# Shaping a minibinder against a TetR/AcrR family transcriptional regulator

The binder covers a mostly helical surface toward the C-terminal end of its target, a TetR/AcrR family transcriptional regulator. This surface mixes nonpolar side chains with arginines and histidines, and takes in a loop and the chain's tail.

Target sequence: MTSGPGHRAAARGAHARLRPGGRSRAGRGSARKRAAILAGALRVFARDGYTCASVSAVAAASGVSTRTVYNHFGDKARLFQRVLQESARKVAEEQVAIIGRHLGELTEAEGGLIAFGRAWAGSATAHPDHFAVVRQISAEACRVPHAALSAWREAGPVRVRREVARRLSGPAGRGLPPLGDPERAALHLLLLVTEPQGSAGALTAEEREELVVAGVRTFLHGYAPAP

Starting binder sequence: MRKLTPEEREEQRRIVRELARRLGFRAASEGGLPELGIEIGEKLVKPEIPDSRYELARVLFDAVDEVEERAEEAFRRR

Backbone model:
Amino acid sequence: MTSGPGHRAAARGAHARLRPGGRSRAGRGSARKRAAILAGALRVFARDGYTCASVSAVAAASGVSTRTVYNHFGDKARLFQRVLQESARKVAEEQVAIIGRHLGELTEAEGGLIAFGRAWAGSATAHPDHFAVVRQISAEACRVPHAALSAWREAGPVRVRREVARRLSGPAGRGLPPLGDPERAALHLLLLVTEPQGSAGALTAEEREELVVAGVRTFLHGYAPAP
Amino acid sequence: MRKLTPEEREEQRRIVRELARRLGFRAASEGGLPELGIEIGEKLVKPEIPDSRYELARVLFDAVDEVEERAEEAFRRR
Repeated sequence: MTSGPGHRAAARGAHARLRPGGRSRAGRGSARKRAAILAGALRVFARDGYTCASVSAVAAASGVSTRTVYNHFGDKARLFQRVLQESARKVAEEQVAIIGRHLGELTEAEGGLIAFGRAWAGSATAHPDHFAVVRQISAEACRVPHAALSAWREAGPVRVRREVARRLSGPAGRGLPPLGDPERAALHLLLLVTEPQGSAGALTAEEREELVVAGVRTFLHGYAPAP
Repeated sequence: MRKLTPEEREEQRRIVRELARRLGFRAASEGGLPELGIEIGEKLVKPEIPDSRYELARVLFDAVDEVEERAEEAFRRR
């Protein structure tokens, strides 16, 4: 049976015997290829960095042709932007969940913030390819497309900082010293508990714990009333 | 405010070095300003780093605020 889409109205008189099916197989296949390309590209960019990565390497890693990659994304710069934005969105969703779980209300300031910092450190190890790409951004910042940096910042670190600030303005803030500007306090807290995952894993688990505890204490001392 | 022991001062220096590294990473990755991260990191590790956790925190917060402001300005201009 041939499937001619433009003449279905004329075929309505014959439809009593035939029920055409649902969604286009091409649409599902295209979505699966897009997802495969995004996953393969993340691995290649994590491995090679933006400058050295090639679309042919992405195609190979994704199980598709280079033509298919270009058809979905246009060029390397646009591919990188979409990959980074999607990866940042997924990581940020998990990070926002951690923020909600630990910064919803604080019964004791130091212990509560240390629990947050521990969970925060743990989440970063769950996404090694994403944070490898972020580390490469640091090494190649001048060569990375500006639109990709902007999309990454908005989907990831900016969104995360705003969520921390929002929580510090809510019930969690009642358990803390006066913070003043919650956006600035969020920036300070996150700097003090966030280890850059792409910087090398020279720290032992014990050393990471020590730095989380020290970071939280530094944050709290900095916002305490002056001596 | 009591003076820090030698052990506490060494712990404080280790913390400052790690935080300077994190700040430099943030400046480079978000603002494209690796030289700013180095500049601010060098300020943070100078021998005149304050003796108390309160004073250290305030110096760190000032450095973070400066990096954020300059990185946002540089990013916006790109």

All structures and binding outcomes here are computed, not measured. Each variant alters the parent sequence, meaning the best binder so far. The binder has 78 residues, so any higher residue number belongs to the target.

## 1. Asp65 to Arg

What does changing Asp65 to Arg in the binder's third helix do?

The variant ranks far lower than the starting design. Asp65 forms a salt bridge with target Arg184 and a hydrogen bond with His188, whereas the variant has no reliable predicted placement. Setting one positive charge against another probably turns attraction into repulsion. Asp65 stays.

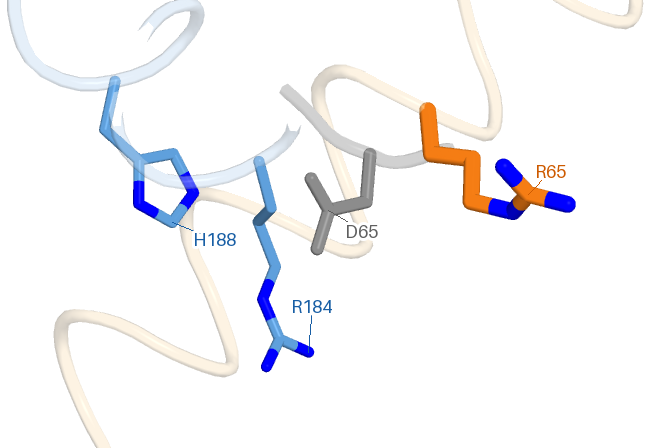
Asp65 to Arg beside target Arg184 and His188, with the old side chain gray, the new one orange and target residues blue. These views use one predicted model apiece and draw its polar contacts as dashes; the description keeps to bonds found in a majority of the models.

## 2. Leu19 to Met

How does Leu19 to Met, in the first helix, fare?

It ranks higher and becomes the parent sequence. Leucine touches target Leu192, while methionine reaches Leu191 as well, and binder Leu23 also settles against Leu191. A longer, more flexible nonpolar chain seems to fit this leucine patch better.

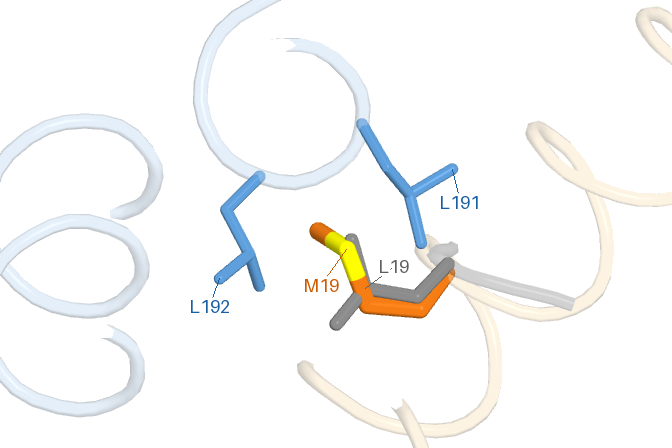
Leu19 to Met beside target Leu191 and Leu192.

## 3. Leu23 to Lys and Tyr54 to Ile

What follows from pairing Leu23 to Lys in the first helix with Tyr54 to Ile in the third?

By the model, binding becomes far less likely. Lys23 keeps leucine's contact with target Leu191 and adds hydrogen bonds to the backbone of Leu191 and Thr194. Ile54 touches target Ala224, where tyrosine lies against Gly222 and Ala226. The binder shifts, and its Met19 and Arg22 lose interactions with Leu191. Neither substitution can be blamed alone, and both are dropped.

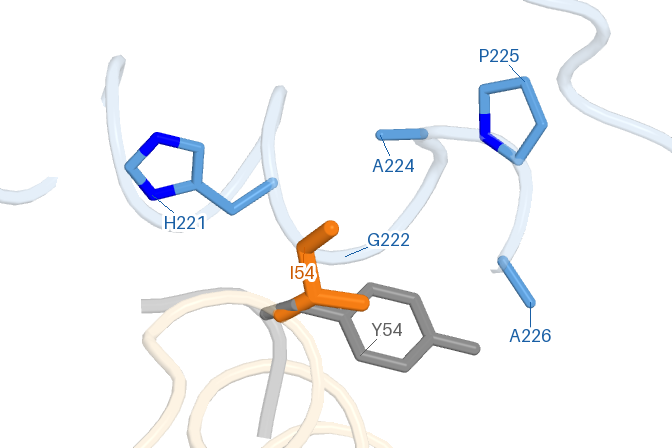
Tyr54 to Ile near target Gly222, Ala224 and Ala226.

## 4. Arg53 to His

Where does Arg53 to His, in the third helix, leave the design?

Far lower in the ranking, so Arg53 remains. Both side chains rest on target His221, although binder Arg22 and Phe25 lose some packing elsewhere. Histidine is shorter and usually uncharged, which may matter, but the local contacts do not explain so large a drop.

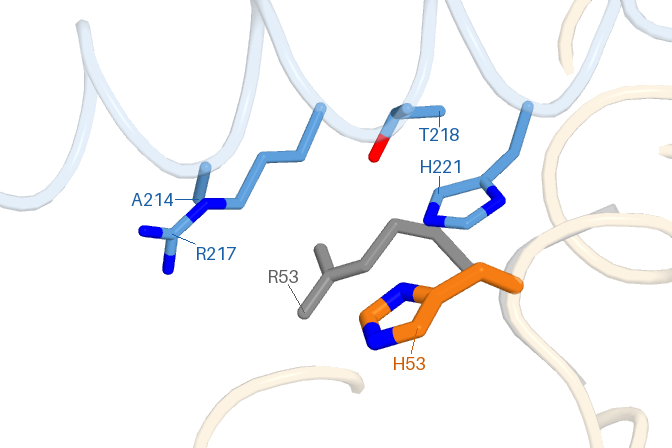
Arg53 to His near target Arg217, Thr218 and His221.

## 5. Glu18 to Tyr

What is the effect of Glu18 to Tyr in the first helix?

The ranking hardly moves, and the parent sequence stands. Tyrosine keeps glutamate's contact with target Leu211, extends along Thr194, Glu195 and Pro196, and hydrogen-bonds to the Glu195 backbone. Losses nearby may offset this, including binder Arg22's hydrogen bond to the Leu192 backbone.

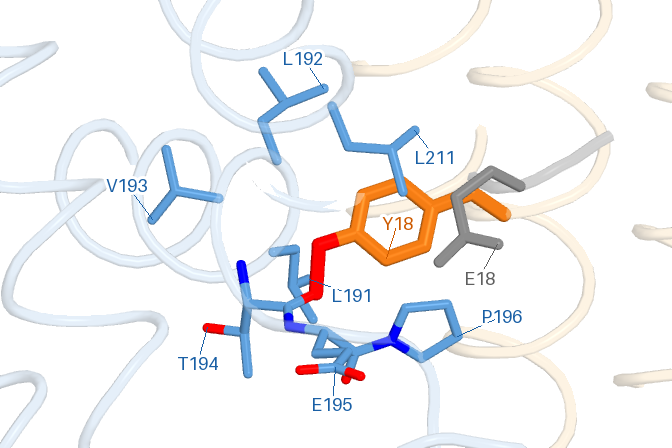
Glu18 to Tyr with target Thr194, Glu195, Pro196 and Leu211.

## 6. Phe61 to Asn

How does the design respond to Phe61 to Asn in the third helix?

It is far less likely to bind, according to the model. The phenylalanine ring nestles among target His188, Phe219, Gly222 and Tyr223, and with asparagine no dependable arrangement emerges. A small polar amide presumably cannot fill this largely aromatic pocket. Phe61 is kept.

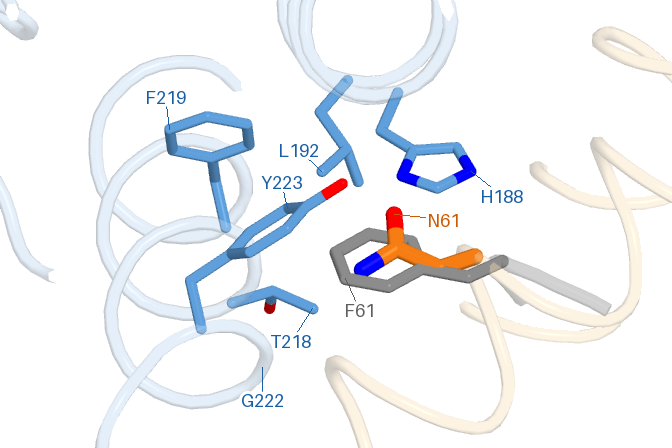
Phe61 to Asn, overlaid on the parent's pose, among target His188, Phe219, Gly222 and Tyr223.

## 7. Asp65 to Gln

What happens with a neutral side chain, Asp65 to Gln?

This variant ranks far lower and is discarded. Aspartate engages target Arg184 and His188, but the glutamine variant cannot be placed with confidence. Since both glutamine and arginine fare badly, the negative charge itself probably matters, perhaps along with aspartate's short reach.

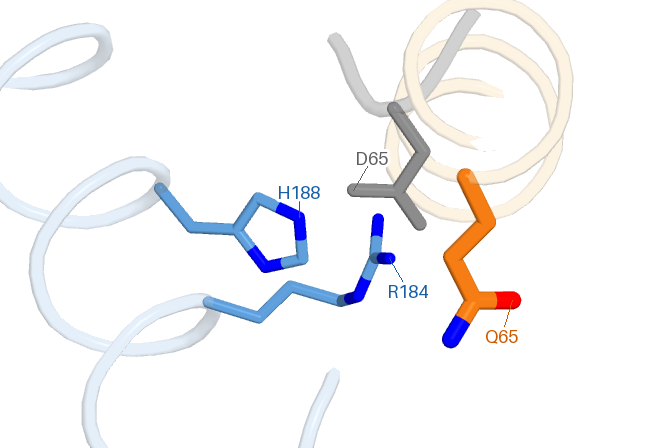
Asp65 to Gln beside target Arg184 and His188.

## 8. Ala28 to Met

Does Ala28 to Met, in the first helix, alter the prediction?

The variant ranks about level with the parent sequence and is not adopted. Alanine sits against target Ser138, while methionine only grazes Ser138 and Ala141. The added bulk apparently finds no cavity to fill.

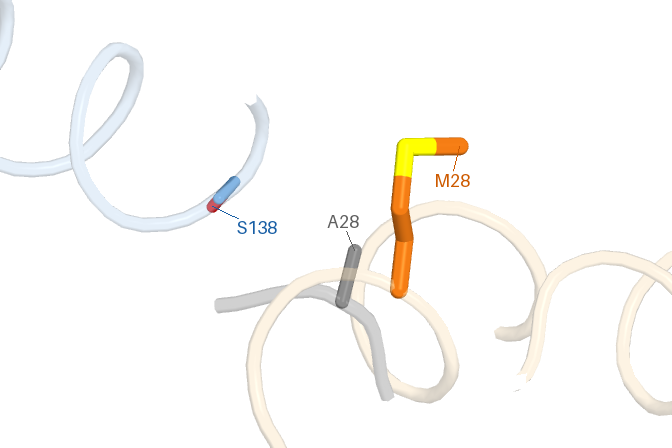
Ala28 to Met next to target Ser138.

## 9. Met19 to Trp

What comes of Met19 to Trp?

The model finds binding less likely, so Met19 stays. Tryptophan keeps target Leu192, gives up Leu191 and spreads onto Leu211, Ala214, Gly215 and Thr218. Meanwhile, binder Arg22 loses its hydrogen bond to the Leu191 backbone, and Glu30 its salt bridge with target Arg161. The rigid ring may gain its contacts at the expense of others along the helix.

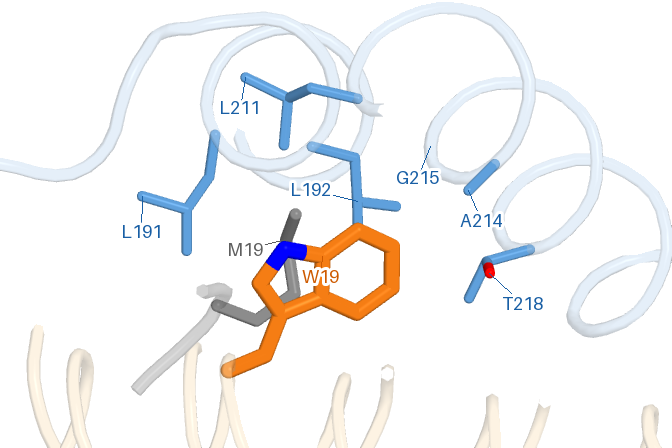
Met19 to Trp among target Leu191, Leu192, Leu211, Ala214 and Thr218.

## 10. Arg53 to Lys

How does Arg53 to Lys compare with the parent sequence?

The two rank about equally, and arginine is retained. Lysine preserves the contact with target His221. Because histidine does so too yet ranks far lower, length or positive charge is a plausible requirement, although no salt bridge is seen.

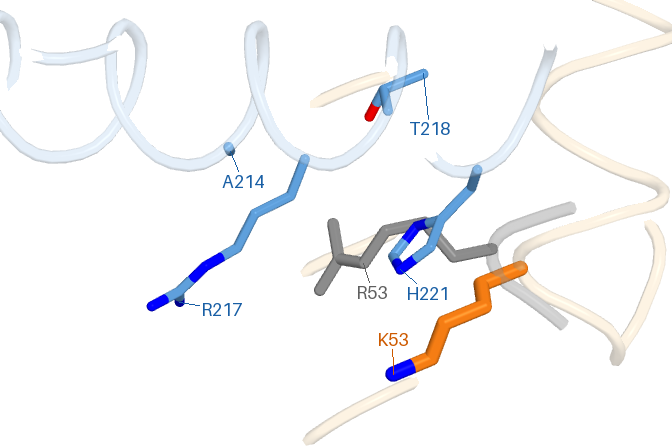
Arg53 to Lys near target Arg217, Thr218 and His221.

## 11. Glu18 to Phe

What difference does Glu18 to Phe make?

Predicted binding is about as likely as before, so Glu18 stays. Phenylalanine adds target Pro196 and Leu203 to the existing Leu211 contact, but binder Arg22 loses its hydrogen bonds to the backbone of Leu191, Leu192 and Thr194. As with tyrosine, a ring here seems to trade one interaction for another.

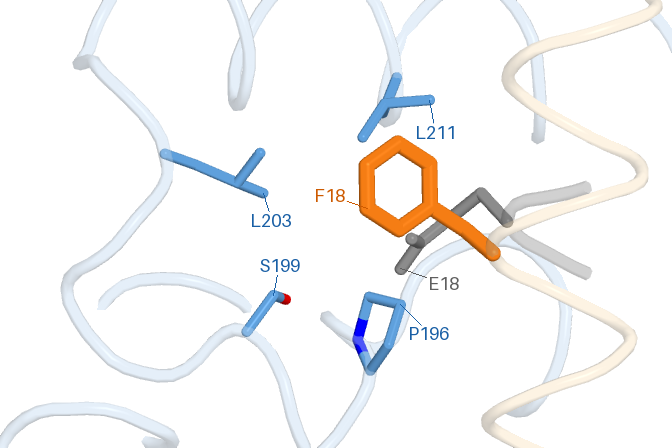
Glu18 to Phe with target Pro196, Leu203 and Leu211.

## 12. Arg26 to Leu and Tyr54 to Gln

How do Arg26 to Leu in the first helix and Tyr54 to Gln in the third fare together?

The pair ranks higher, and both enter the parent sequence. Arg26 lies close to the like-charged target Arg161, while leucine makes no lasting contact. Position 54 moves from target Gly222 and Ala226 to His221. Either relief of repulsion or a better fit at His221 could contribute, and this variant alone cannot separate them.

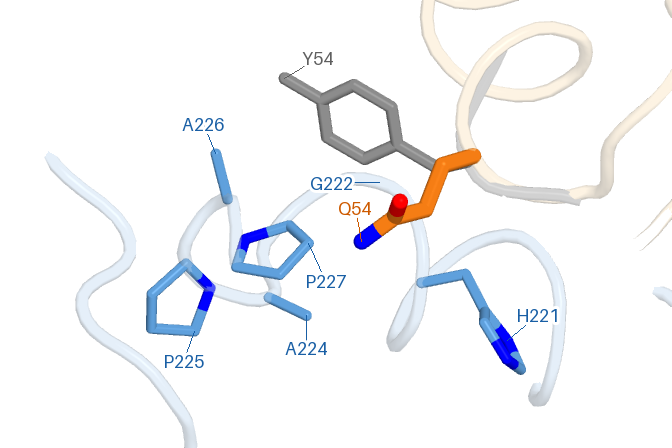
Tyr54 to Gln near target His221, Gly222 and Ala226.

## 13. Met19 to Gln

Where does Met19 to Gln rank?

Lower than the parent sequence, which keeps methionine. Glutamine holds on to target Leu192 but leaves Leu191, and hydrogen-bonds to Thr218 and the Ala214 backbone. Those bonds may not repay the cost of taking an amide out of water. Taken with leucine and tryptophan, this suggests a preference for a flexible nonpolar chain of moderate size.

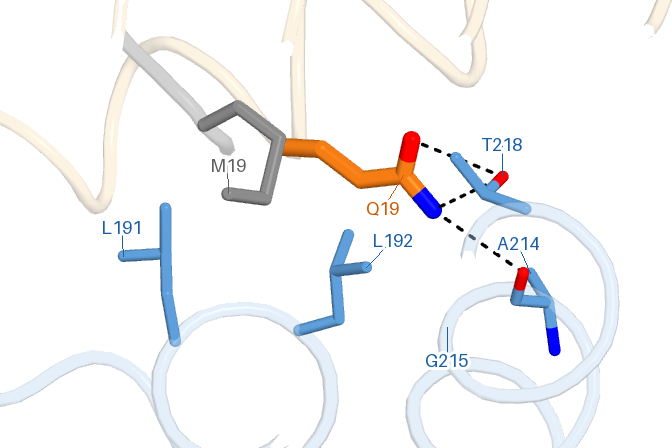
Met19 to Gln among target Leu191, Leu192, Ala214 and Thr218.

## 14. Arg22 to Phe

What does the model make of Arg22 to Phe in the first helix?

It judges binding far less likely, and Arg22 stays. Arginine donates hydrogen bonds to the target backbone at Leu191, Leu192 and Thr194 and lies against Pro196. Phenylalanine still touches Leu191 and Thr194 but has no donor for backbone carbonyls, which likely accounts for the drop.

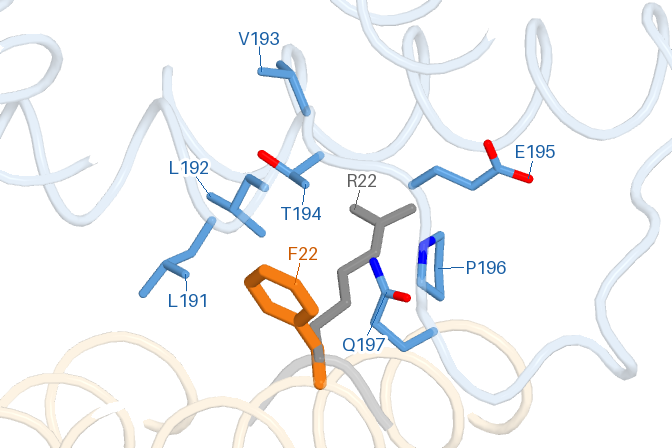
Arg22 to Phe beside target Leu191, Leu192, Thr194 and Pro196.

## 15. Phe61 to Gln

What results from Phe61 to Gln?

A far lower ranking, so the substitution is set aside. The ring's packing against target His188, Phe219, Gly222 and Tyr223 gives way to an uncertain placement of the binder. Glutamine is longer than asparagine, yet neither amide appears able to replace a broad nonpolar face.

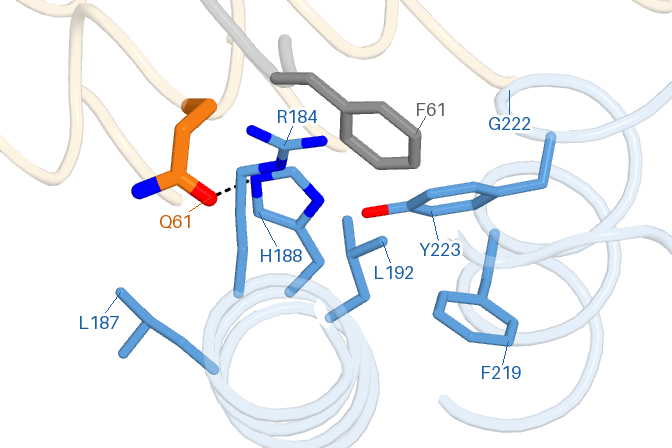
Phe61 to Gln among target His188, Phe219, Gly222 and Tyr223.

## 16. Leu26 to Arg

What happens when Leu26 to Arg restores the starting residue?

The rank is essentially unchanged, and Leu26 is kept. Leucine has no stable partner, while arginine again sits near target Arg161, evidently at little net cost. Since Gln54 is still present, this points to Tyr54 to Gln as the main source of the gain in variant 12.

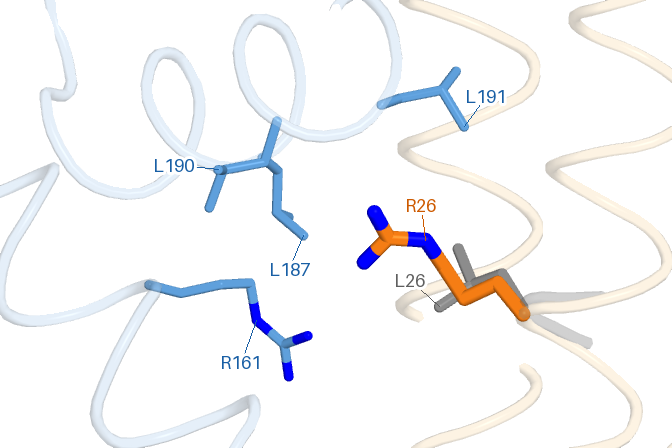
Leu26 to Arg near target Arg161, Leu187 and Leu191.

## 17. Gly31 to Tyr

How does Gly31 to Tyr, late in the first helix, affect the design?

The variant is more likely to bind, by the model, and becomes the parent sequence. Glycine has no consistent target contact, whereas tyrosine lies against Arg153 and hydrogen-bonds to it. An aromatic ring with a hydroxyl plausibly suits arginine's flat, charged end, though contacts also rearrange along the helix.

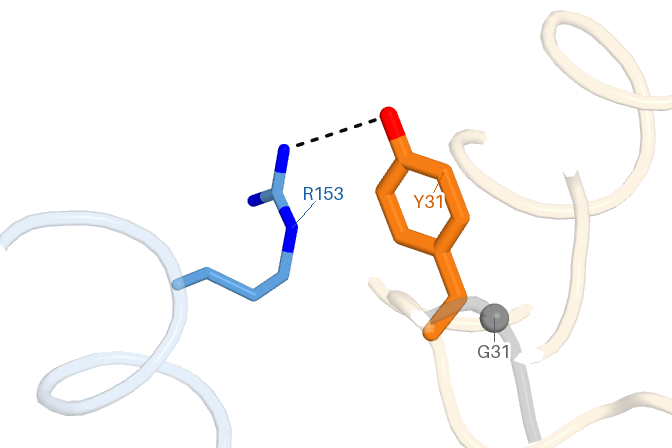
Gly31 to Tyr beside target Arg153.

## 18. Glu30 to Tyr

And Glu30 to Tyr, at the neighboring position?

It ranks far lower, so Glu30 remains. Glutamate forms salt bridges with target Arg153 and Arg161. Tyrosine keeps the packing against Trp152 and Pro157 and makes backbone-mediated hydrogen bonds with Arg153 and Val158, but these apparently cannot replace the charge pairing.

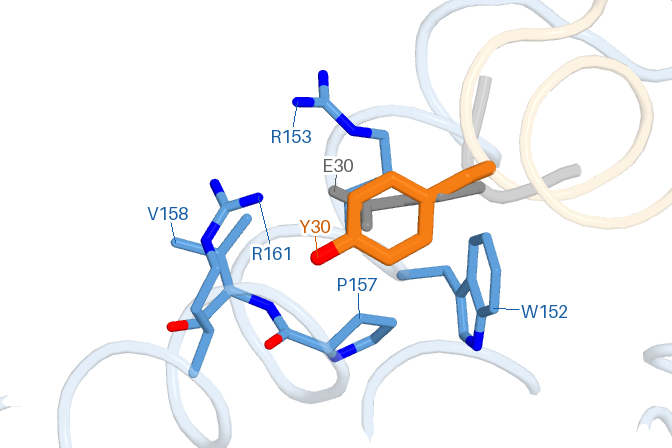
Glu30 to Tyr among target Trp152, Arg153, Pro157, Val158 and Arg161.

## What this target wants from a binder

The best design is variant 17, which carries Leu19 to Met, Arg26 to Leu, Gly31 to Tyr and Tyr54 to Gln. It ranks far higher than the start, and its interface is predicted with confidence.

Final binder sequence: MRKLTPEEREEQRRIVREMARRLGFLAASEYGLPELGIEIGEKLVKPEIPDSRQELARVLFDAVDEVEERAEEAFRRR

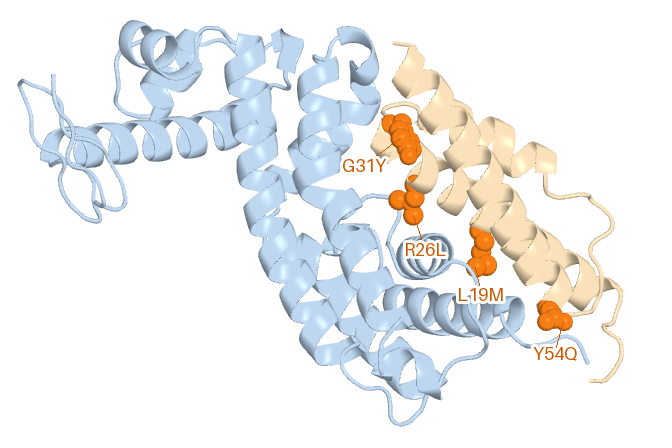
The final complex, with the target pale blue, the binder pale orange and side chains that differ from the start as orange spheres.

On the binder's third helix, the predictions favor an aromatic ring at position 61 for the target pocket around His188, Phe219 and Tyr223, and aspartate at 65 for Arg184 and His188. Beside target His221, they favor arginine or lysine at 53 and glutamine over tyrosine at 54.

On the first helix, they favor arginine at 22 to hydrogen-bond with the target backbone, glutamate at 30 to pair with Arg153 and Arg161, and tyrosine at 31 against Arg153. Position 19 does best with flexible, nonpolar methionine, which rests on target Thr218 in the final complex. Positions 18, 26 and 28 tolerate the substitutions tried, without clear benefit.

The predictions argue against removing the acids at 30 and 65, putting amides at 19 or 61, placing bulky rings at 19 or 22, or using histidine at 53. Extra contacts alone do not raise the ranking: additions seem most useful when they leave the aromatic packing and salt bridges intact.